A phenylalanine lies exposed on a β-strand of Spherulin-3A, a protein of the slime mold Physarum polycephalum. Around it are other aromatic rings, a lysine, an arginine and the target's C-terminal tail, and together they form the site that an antibody Fv is designed to cover.

The target sequence: MSVCKGVSGNPAKGEVFLYKHVNFQGDSWKVTGNVYDFRSVSGLNDVVSSVKVGPNTKAFIFKDDRFNGNFIRLEESSQVTDLTTRNLNDAISSIIVATFESA

The starting antibody: VH: EVQLVESGGGLVQPGGSLRLSCAASGFTFSKYAMNWVRQAPGKGLEWVGEIRSKANSYTTHYAESVKGRFTISRDDSKNSLYLQMNSLKTEDTAVYYCARNAYRNVLELLRFGSIDPWGQGTTVTVSS VL: DIVMTQTPLSLSVTPGQPASISCKSSQSLVNRFGEILLNWVLQKPGQSPQRLIYEVSKRASGVPDRFSGSGSGTDFTLKISRVEAEDVGVYYCMQGYGLPTFGQGTKLEIK

Backbone model:
């Protein structure tokens, strides 16, 4: 499964942590693959407010389903404490998670 | 340590067939698209084709120069990549490299990505 | 197919001096998400190719910081700030945007 509810610590390679509230608070989800439509995951659509990205991982988070609409690129090991600073708070509906080899 | 080891090269006459193998280790082979790249003597690098992972339905793509003559396959249970070469021509003479796409989950976003690592190569000579 | 054109095709450099290699693509390599899948590859004498740079400017692990990549759209450059003897070989640009294609290669020699 590409999405599991509940996280702890920081994401590993190939992992993206999504949080309901800013500053990595509230309900959380671990994403390990592409999600075409957050409505297919209970409780996930349009609720995400903060994000952590694992090492060797690139993430693209989209306003609309199926990788459409406004989006943000997130580099490896990055964190976004408050998606309202990016005009995407509580609006995310799909995600691409790509893992890459730097070595 | 990631390793890719090609084998099966040799001398073959024009019109003949040859099958190359690549043994992979040190990474989760089934998660990566795999490539064949060749280099004719004294020449540059030429991409031959790719096969995508099971998650991408094992889709294949080929360079125009080999389309219809070469077939790429893989056996994820054996961590092995194959290149079946039929109707060989003298211009197919080259060192053939097995190479990994450095990205997983390559969708329209990352397409054919980047190539890392490369194997040591196996030499195919097509001559009468 | 996307044609990749390198200049120069041969380069002879005094050790410690800089080197610069140009790569031009026949079409833009920027996709709708802003990703640019332009790579640089080095083949040292008698060795297999090895990745140097991916995504225009990102160094592969273990690649010294004297190597840098830059560029946008259709024009890309690899620079070596101070050439060392171990840098000899043939440098290729490669695009992963469409079916992969390589430039002709640039042979770097020490004079």
């Amino acid at each position: 499964m590409s999405v599991c509810k509940g996280v702890s610590g920081n994401p590993a390679k190939g992992e993206v942590f999504l949080y309901k509230h800013v500053n990595f608070q509230g309900d959380s989800w671990k994403v390990t693959g592409n999600v075409y439509d957050f409505r297919s995951v209970s409780g996930l659509n349009d609720v995400v407010s903060s994000v952590k990205v694992g090492p060797n991982t690139k993430a693209f988070i989209f306003k609309d389903d199926r990788f459409n609409g406004n989006f943000i690129r997130l580099e490896e090991s990055s964190q976004v404490t408050d998606l309202t600073t990016r005009n995407l708070n509580d609006a995310i509906s799909s995600i691409i998670v790509a893992t890459f080899e730097s070595a | 340590e990631v390793q890719l080891v090609e084998s099966g090269g040799g001398l073959v006459q024009p019109g003949g067939s040859l099958r190359l193998s690549c043994a992979a280790s040190g990474f989760t082979f089934s998660k990566y698209a795999m490539n064949w790249v060749r280099q004719a003597p004294g020449k540059g690098l030429e991409w031959v084709g790719e096969i995508r992972s099971k998650a991408n339905s094992y889709t294949t793509h080929y360079a125009e120069s080999v389309k219809g003559r070469f077939t790429i396959s893989r056996d994820d249970s054996k961590n092995s990549l194959y290149l079946q070469m039929n109707s060989l021509k003298t211009e197919d003479t080259a060192v053939y490299y097995c190479a990994r796409n450095a990205y997983r989950n390559v969708l329209e976003l990352l397409r054919f990505g980047s190539i890392d690592p490369w194997g040591q190569g196996t030499t195919v000579t097509v001559s009468s | 197919d996307i044609v990749m054109t390198q200049t120069p095709l041969s380069l002879s450099v005094t050790p410690g001096q800089p080197a610069s290699i140009s790569c031009k693509s026949s079409q833009s390599l920027v996709n709708r998400f802003g990703e640019i899948l332009l790579n640089w590859v080095l083949q040292k004498p008698g060795q297999s190719p090895q990745r140097l740079i991916y995504e225009v400017s990102k160094r592969a692990s273990g690649v010294p910081d004297r190597f840098s990549g830059s560029g946008s759209g259709t024009d890309f450059t690899l620079k070596i700030s101070r050439v060392e003897a171990e840098d000899v070989g043939v440098y290729y640009c490669m695009q992963g945007y469409g079916l992969p294609t390589f430039g002709q290669g640039t042979k770097l020699e020490i004079k």

All complexes here are modeled, so structures and binding outcomes alike are predictions rather than measurements. Numbering is sequential along each chain, not by an antibody scheme, and residues without a heavy-chain or light-chain label belong to the target.

Initially, CDR-H3 pairs its backbone with T99 and E101, while CDR-L1 covers that phenylalanine, F60, along with F62 and F71. Each trial mutates the best design so far, called the reference, and is compared with it.

Trial 1 combines heavy-chain D116W and light-chain F33Y, which are predicted to help binding. In CDR-H3, the aspartate only grazes A103, whereas the broad tryptophan rests against E101 and A103. In CDR-L1, tyrosine keeps F62, trades F71 for F60 and loses a backbone hydrogen bond to R73. Neither mutation can be credited alone, and both enter the reference.

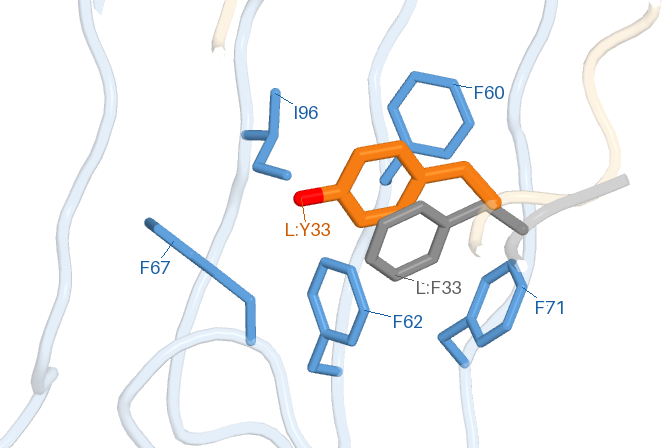
Light-chain F33Y near F60, F62 and F71, with the old side chain gray, the new one orange and target residues blue. These views use one predicted model apiece and draw its polar contacts as dashes; the text follows the consensus of the predictions, so the two can differ.

With heavy-chain Y32R and L110F in trial 2, predicted engagement fades. The CDR-H1 tyrosine had hydrogen-bonded to E101, and the CDR-H3 leucine had touched F60. The variant has no reliable pose to show which change matters, and the reference stands.

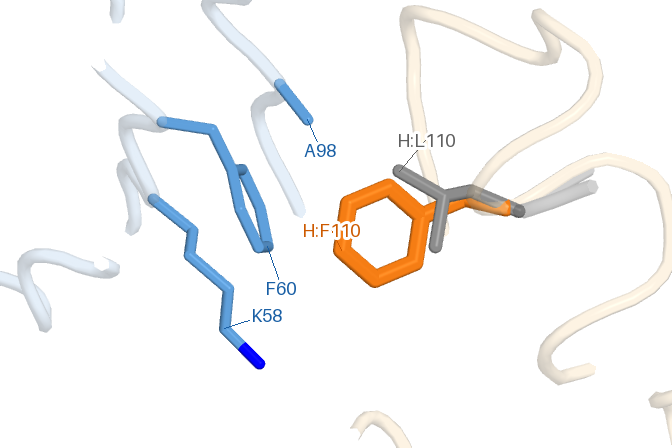
Heavy-chain L110F near K58, F60 and A98.

Per the model, binding after trial 3's heavy-chain N105Y and light-chain K58Y moves sharply downward. The asparagine lies lightly along V97 to T99, where a ring may not fit, and the CDR-L2 lysine forms a salt bridge with E75 that tyrosine cannot. Without a trustworthy pose, both explanations remain tentative.

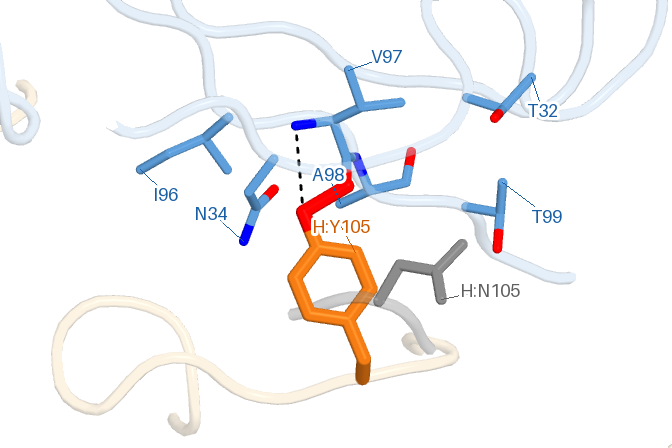
Heavy-chain N105Y near N34, V97 and T99.

The sequence containing light-chain R32L, trial 4, is predicted to bind far more loosely. This CDR-L1 arginine only brushes F71 in the reference, and the variant cannot be placed with confidence. The arginine evidently matters, but its contacts do not explain why.

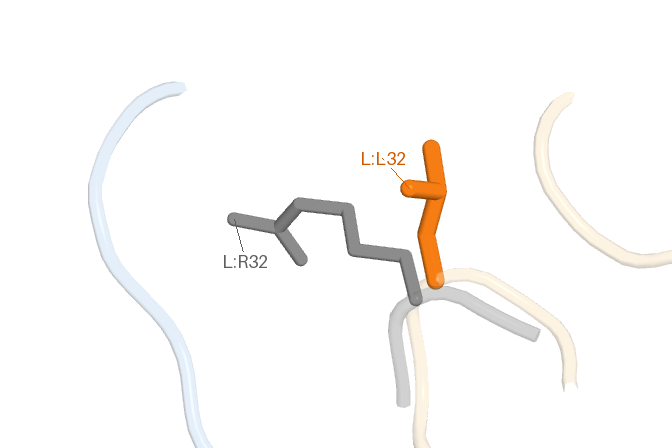
Light-chain R32L, with the old binder laid onto the new pose and no target residue near enough to draw.

Here is the call for trial 5, heavy-chain L107P with light-chain Y33F: predicted binding is up. Proline keeps the leucine's contacts with F67 and I96, adds N34 and may stiffen CDR-H3. The restored phenylalanine spans F60, F62 and F71 and regains its backbone bond to R73, while heavy-chain F112 settles against F60. Both mutations are kept.

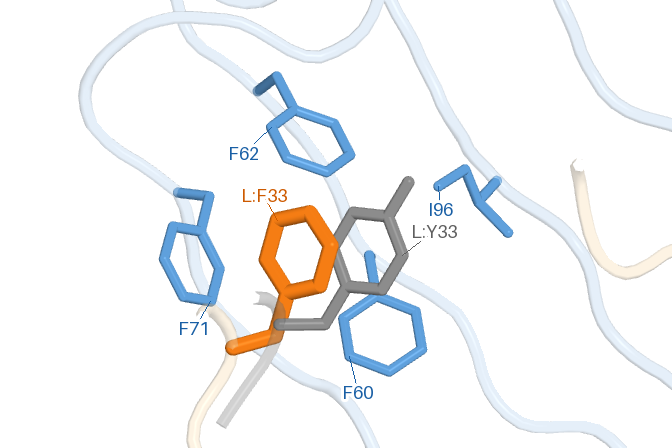
Light-chain Y33F among F60, F62, F71 and I96.

Consider trial 6, heavy-chain Y103W with light-chain E35L. The pair helps modeled binding. Tryptophan extends a CDR-H3 contact with F100 to K58, A98 and T99. In CDR-L1, leucine gives up salt bridges to K58 and R73 but still lies against them and F60. It also removes a negative charge near E75, which may offset that loss. Heavy-chain N105 gains a hydrogen bond to the V97 backbone, and both mutations carry forward.

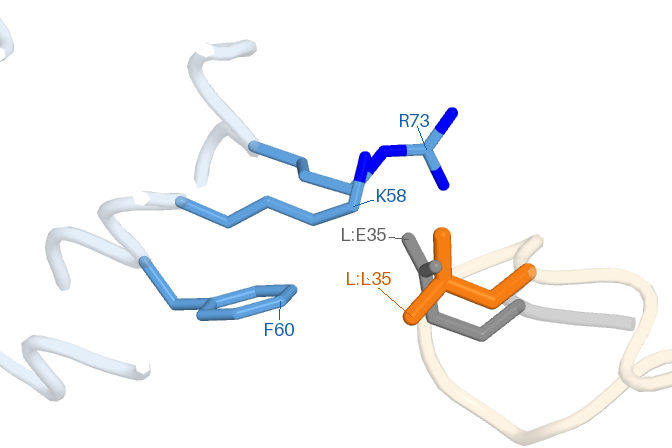
Light-chain E35L beside K58, F60 and R73.

In trial 7, the heavy-chain W116K and light-chain R32V variant's engagement is expected to weaken. Lysine hydrogen-bonds to the A103 backbone but exchanges the tryptophan's E101 contact for S102. Valine, like the arginine, only skims F71. Given trial 4, losing the arginine may contribute.

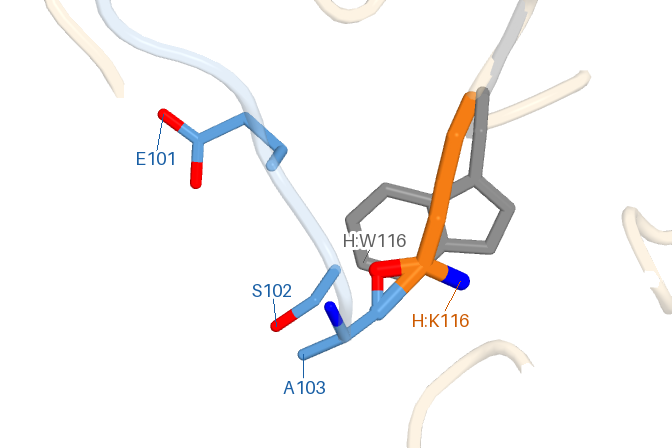
Heavy-chain W116K beside E101, S102 and A103.

After heavy-chain A102P in trial 8, modeled binding moves slightly upward. This CDR-H3 position retains its backbone hydrogen bond with E101, and the ring adds packing against F100 and E101. Proline plausibly suits the shape the loop already has, and it joins the reference.

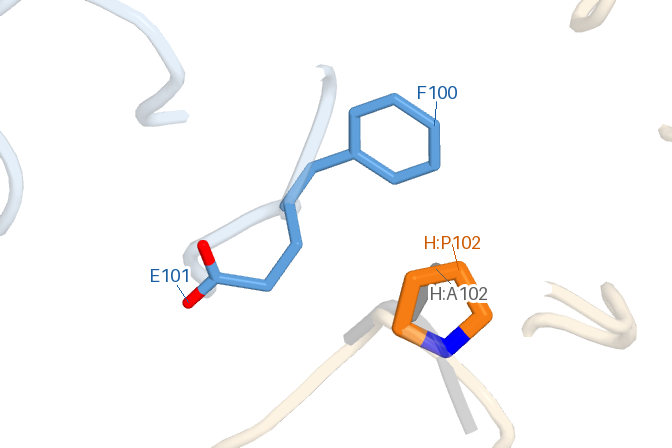
Heavy-chain A102P beside F100 and E101.

The sequence containing heavy-chain P102N, trial 9, binds more loosely in the model. Asparagine adds a hydrogen bond to the E101 backbone but leaves F100, and heavy-chain Y32 and R100 stop packing against E101. The extra polar bond apparently does not repay the lost packing.

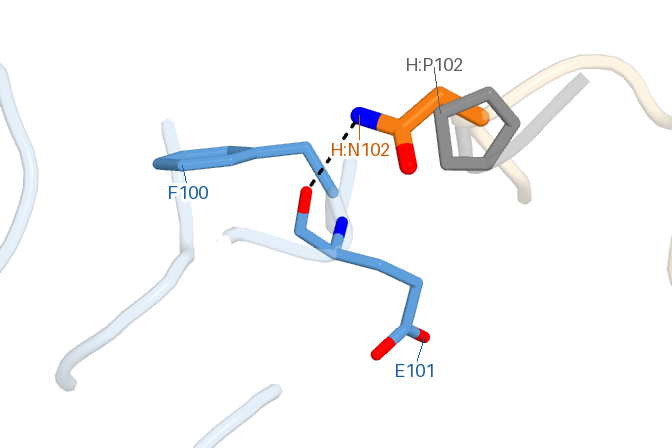
Heavy-chain P102N beside F100 and E101.

For trial 10, heavy-chain P102W with light-chain K58Y, the prediction is that binding is far down. Tryptophan touches F100 but loses the backbone pairing with E101, perhaps because its bulk displaces the tail. Tyrosine forfeits the lysine's salt bridges to E75 and E76 and finds no stable partner.

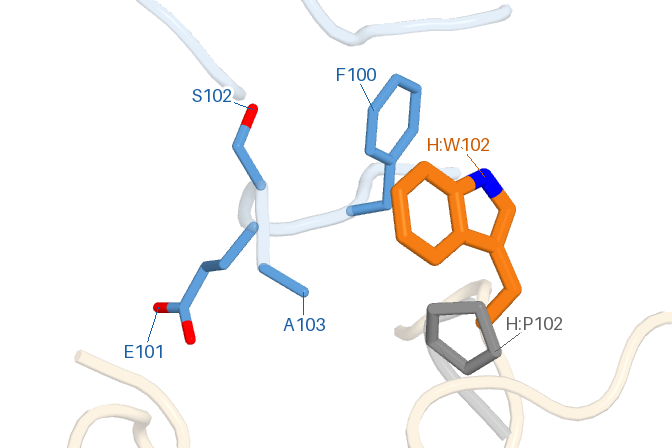
Heavy-chain P102W alongside F100 through A103.

Take light-chain F33Y and L35Y in trial 11. They are predicted to hurt binding greatly. The first tyrosine loses F62, while the second keeps the leucine's contacts and adds a hydrogen bond to E75. Bonds to the V97 and E101 backbones disappear elsewhere, suggesting that the larger side chains shift the interface.

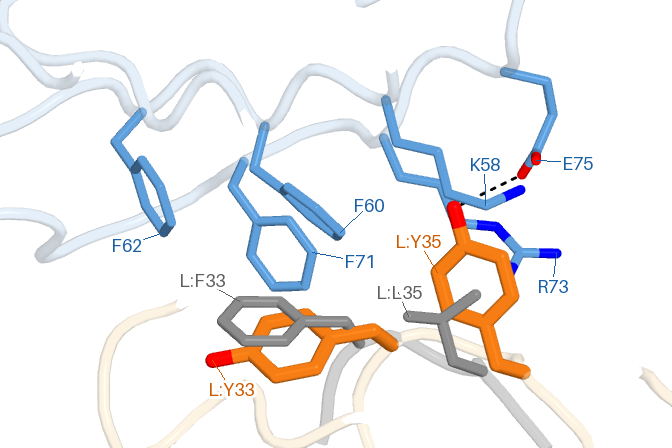
Light-chain L35Y and F33Y near F60, F62, R73 and E75.

With heavy-chain F112L and light-chain F33L in trial 12, computed engagement fades. The heavy-chain leucine no longer reaches F60, whereas the light-chain leucine retains its partners. The lost CDR-H3 contact is a plausible cause, although the smaller light-chain residue may also fit less snugly.

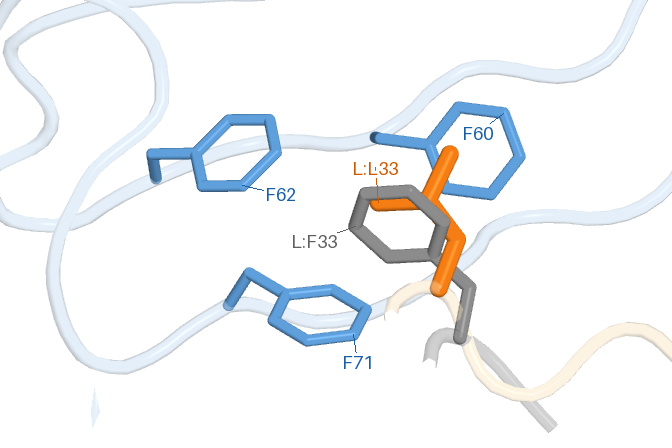
Light-chain F33L among F60, F62 and F71.

Per the model, heavy-chain W103M and light-chain E55S send binding steeply downward in trial 13. They remove both the broad ring against K58 and A98 to F100 and the CDR-L2 salt bridge to K58. No dependable pose emerges, and the effects cannot be separated.

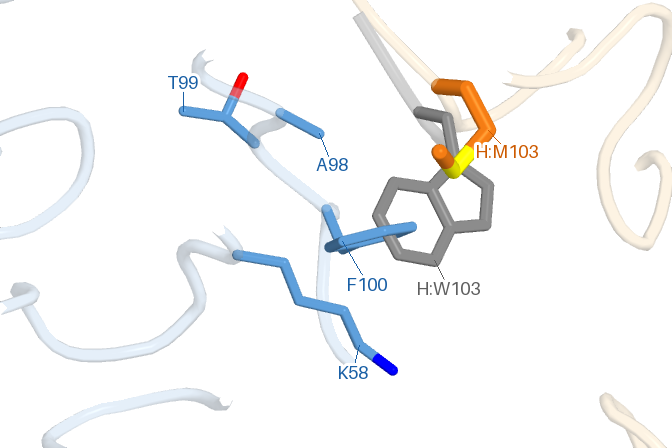
Heavy-chain W103M near K58, A98, T99 and F100.

Trial 14's sequence, containing heavy-chain P102R and light-chain E55D, is expected to bind more loosely. Arginine preserves the proline's contacts, but aspartate loses the salt bridge to K58. Its charge is unchanged, so it is probably too short to reach.

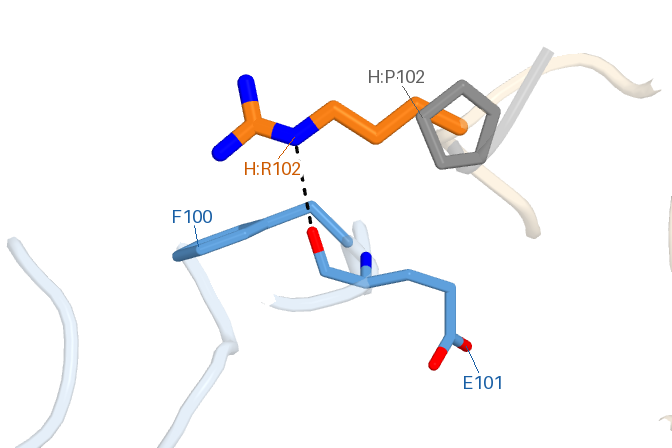
Heavy-chain P102R beside F100 and E101.

The call for heavy-chain W103Y and R104L, trial 15, is that predicted binding is down. Tyrosine retains only F100 among the tryptophan's partners. Leucine maintains the backbone pairing with T99 but cannot supply the arginine's side-chain hydrogen bond to it.

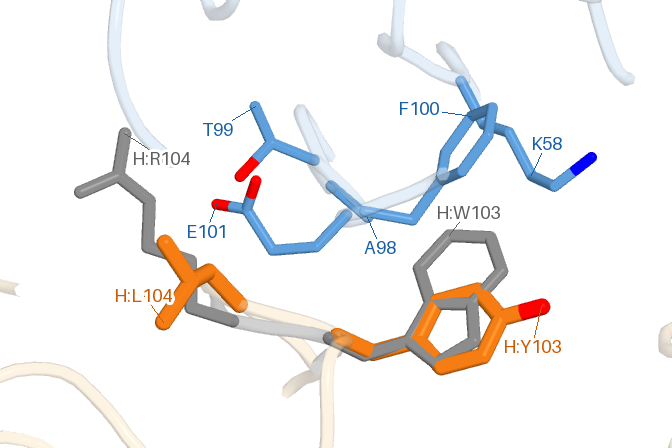
Heavy-chain W103Y and R104L near K58, T99 and F100.

Now consider heavy-chain P102A and W103Y in trial 16. They leave predicted binding about the same, and the reference stays. Both reversions shed packing, yet the E101 backbone bond and the aromatic contact with F100 survive. By inference, heavy-chain R104L is the likelier liability in trial 15, and light-chain E35L may account for much of the gain in trial 6.

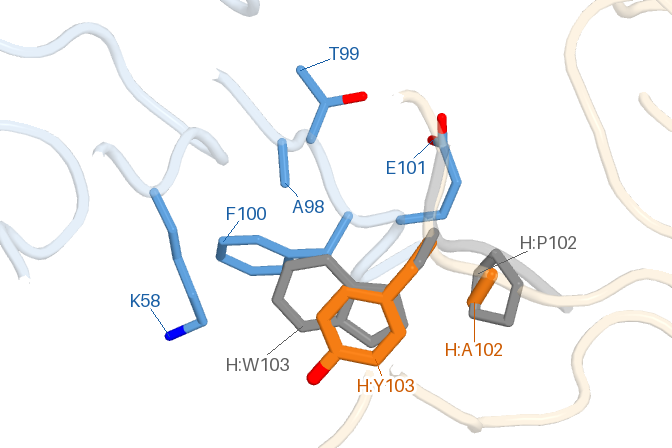
Heavy-chain W103Y and P102A near K58, F100 and E101.

In trial 17, the light-chain G34Q and Y54D variant's modeled engagement weakens. Glutamine keeps the glycine's backbone bond to R73, but aspartate abandons the framework tyrosine's contact with F100. A small charged group is probably a poor neighbor for that ring.

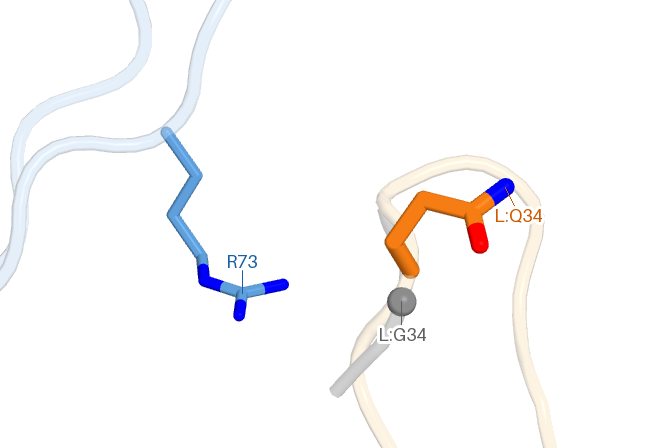
Light-chain G34Q beside R73.

After heavy-chain P102R and light-chain R32F in trial 18, computed binding moves far downward. The proline had lain against F100 and E101, and the light-chain arginine had only grazed F67 and F71. No credible pose explains the drop, though it echoes the earlier replacements of that arginine.

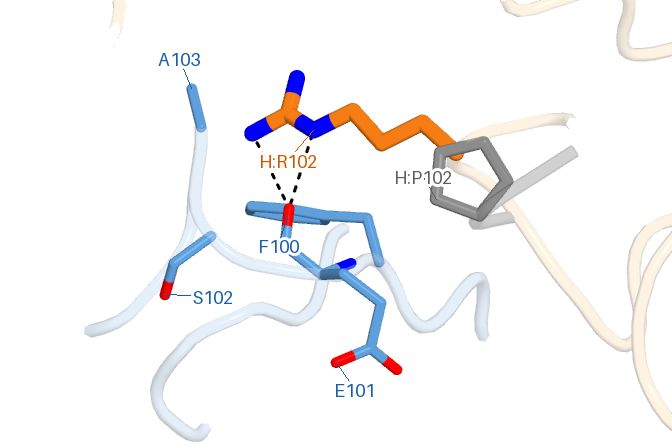
Heavy-chain P102R alongside F100 through A103.

The sequence containing heavy-chain N105D and light-chain F33L, trial 19, is predicted to bind much more loosely. Aspartate lacks the amide hydrogen-bond donor and loses the bond to the V97 backbone. Leucine still meets the aromatic cluster, but here without its backbone bond to R73. The milder loss with this leucine in trial 12 points toward the aspartate without isolating it.

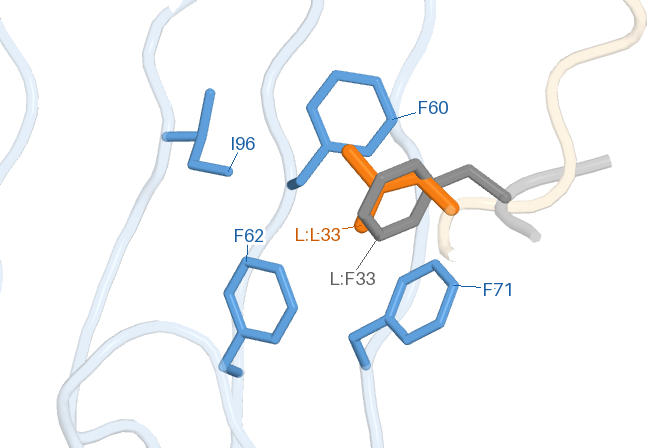
Light-chain F33L among F60, F62, F71 and I96.

The best design is therefore the reference from trial 8, predicted to bind far better than the start. It carries heavy-chain A102P, Y103W, L107P and D116W, together with light-chain E35L.

Its sequence: VH: EVQLVESGGGLVQPGGSLRLSCAASGFTFSKYAMNWVRQAPGKGLEWVGEIRSKANSYTTHYAESVKGRFTISRDDSKNSLYLQMNSLKTEDTAVYYCARNPWRNVPELLRFGSIWPWGQGTTVTVSS VL: DIVMTQTPLSLSVTPGQPASISCKSSQSLVNRFGLILLNWVLQKPGQSPQRLIYEVSKRASGVPDRFSGSGSGTDFTLKISRVEAEDVGVYYCMQGYGLPTFGQGTKLEIK

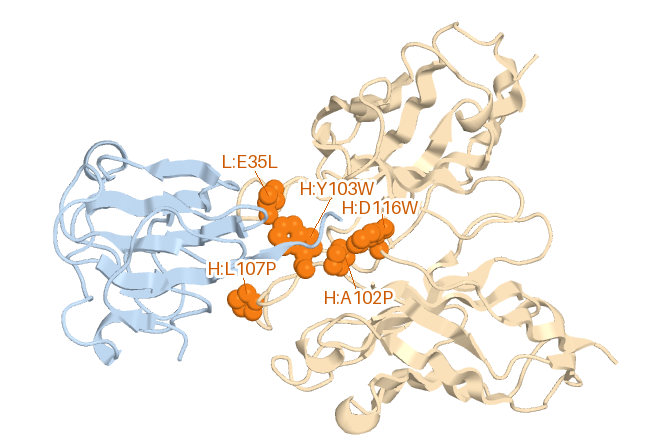
The final complex, with the target pale blue, the binder pale orange and side chains that differ from the start as orange spheres.

The predictions favor a binder that covers this target's aromatic face with nonpolar side chains: light-chain F33 across F60, F62 and F71, light-chain L35 and heavy-chain F112 on F60, and heavy-chain P107 on F67 and I96. Along the last strand and tail, they favor backbone pairing through a compact proline or alanine at heavy-chain 102, an aromatic ring at heavy-chain 103, and side-chain hydrogen bonds from heavy-chain R104 and N105. Light-chain Y54 and heavy-chain W116 add rings against F100 and A103. At the charged edge, light-chain E55 pairs with target K58, and light-chain K58 with E75 and E76.

The clearest changes to avoid are leucine in place of light-chain R32 and asparagine at heavy-chain 102, each tested alone. Paired mutations also argue, less directly, against other replacements of that arginine, bulky residues at heavy-chain 102, crowding CDR-L1 with tyrosines, and shortening or neutralizing the CDR-L2 side chains that form salt bridges.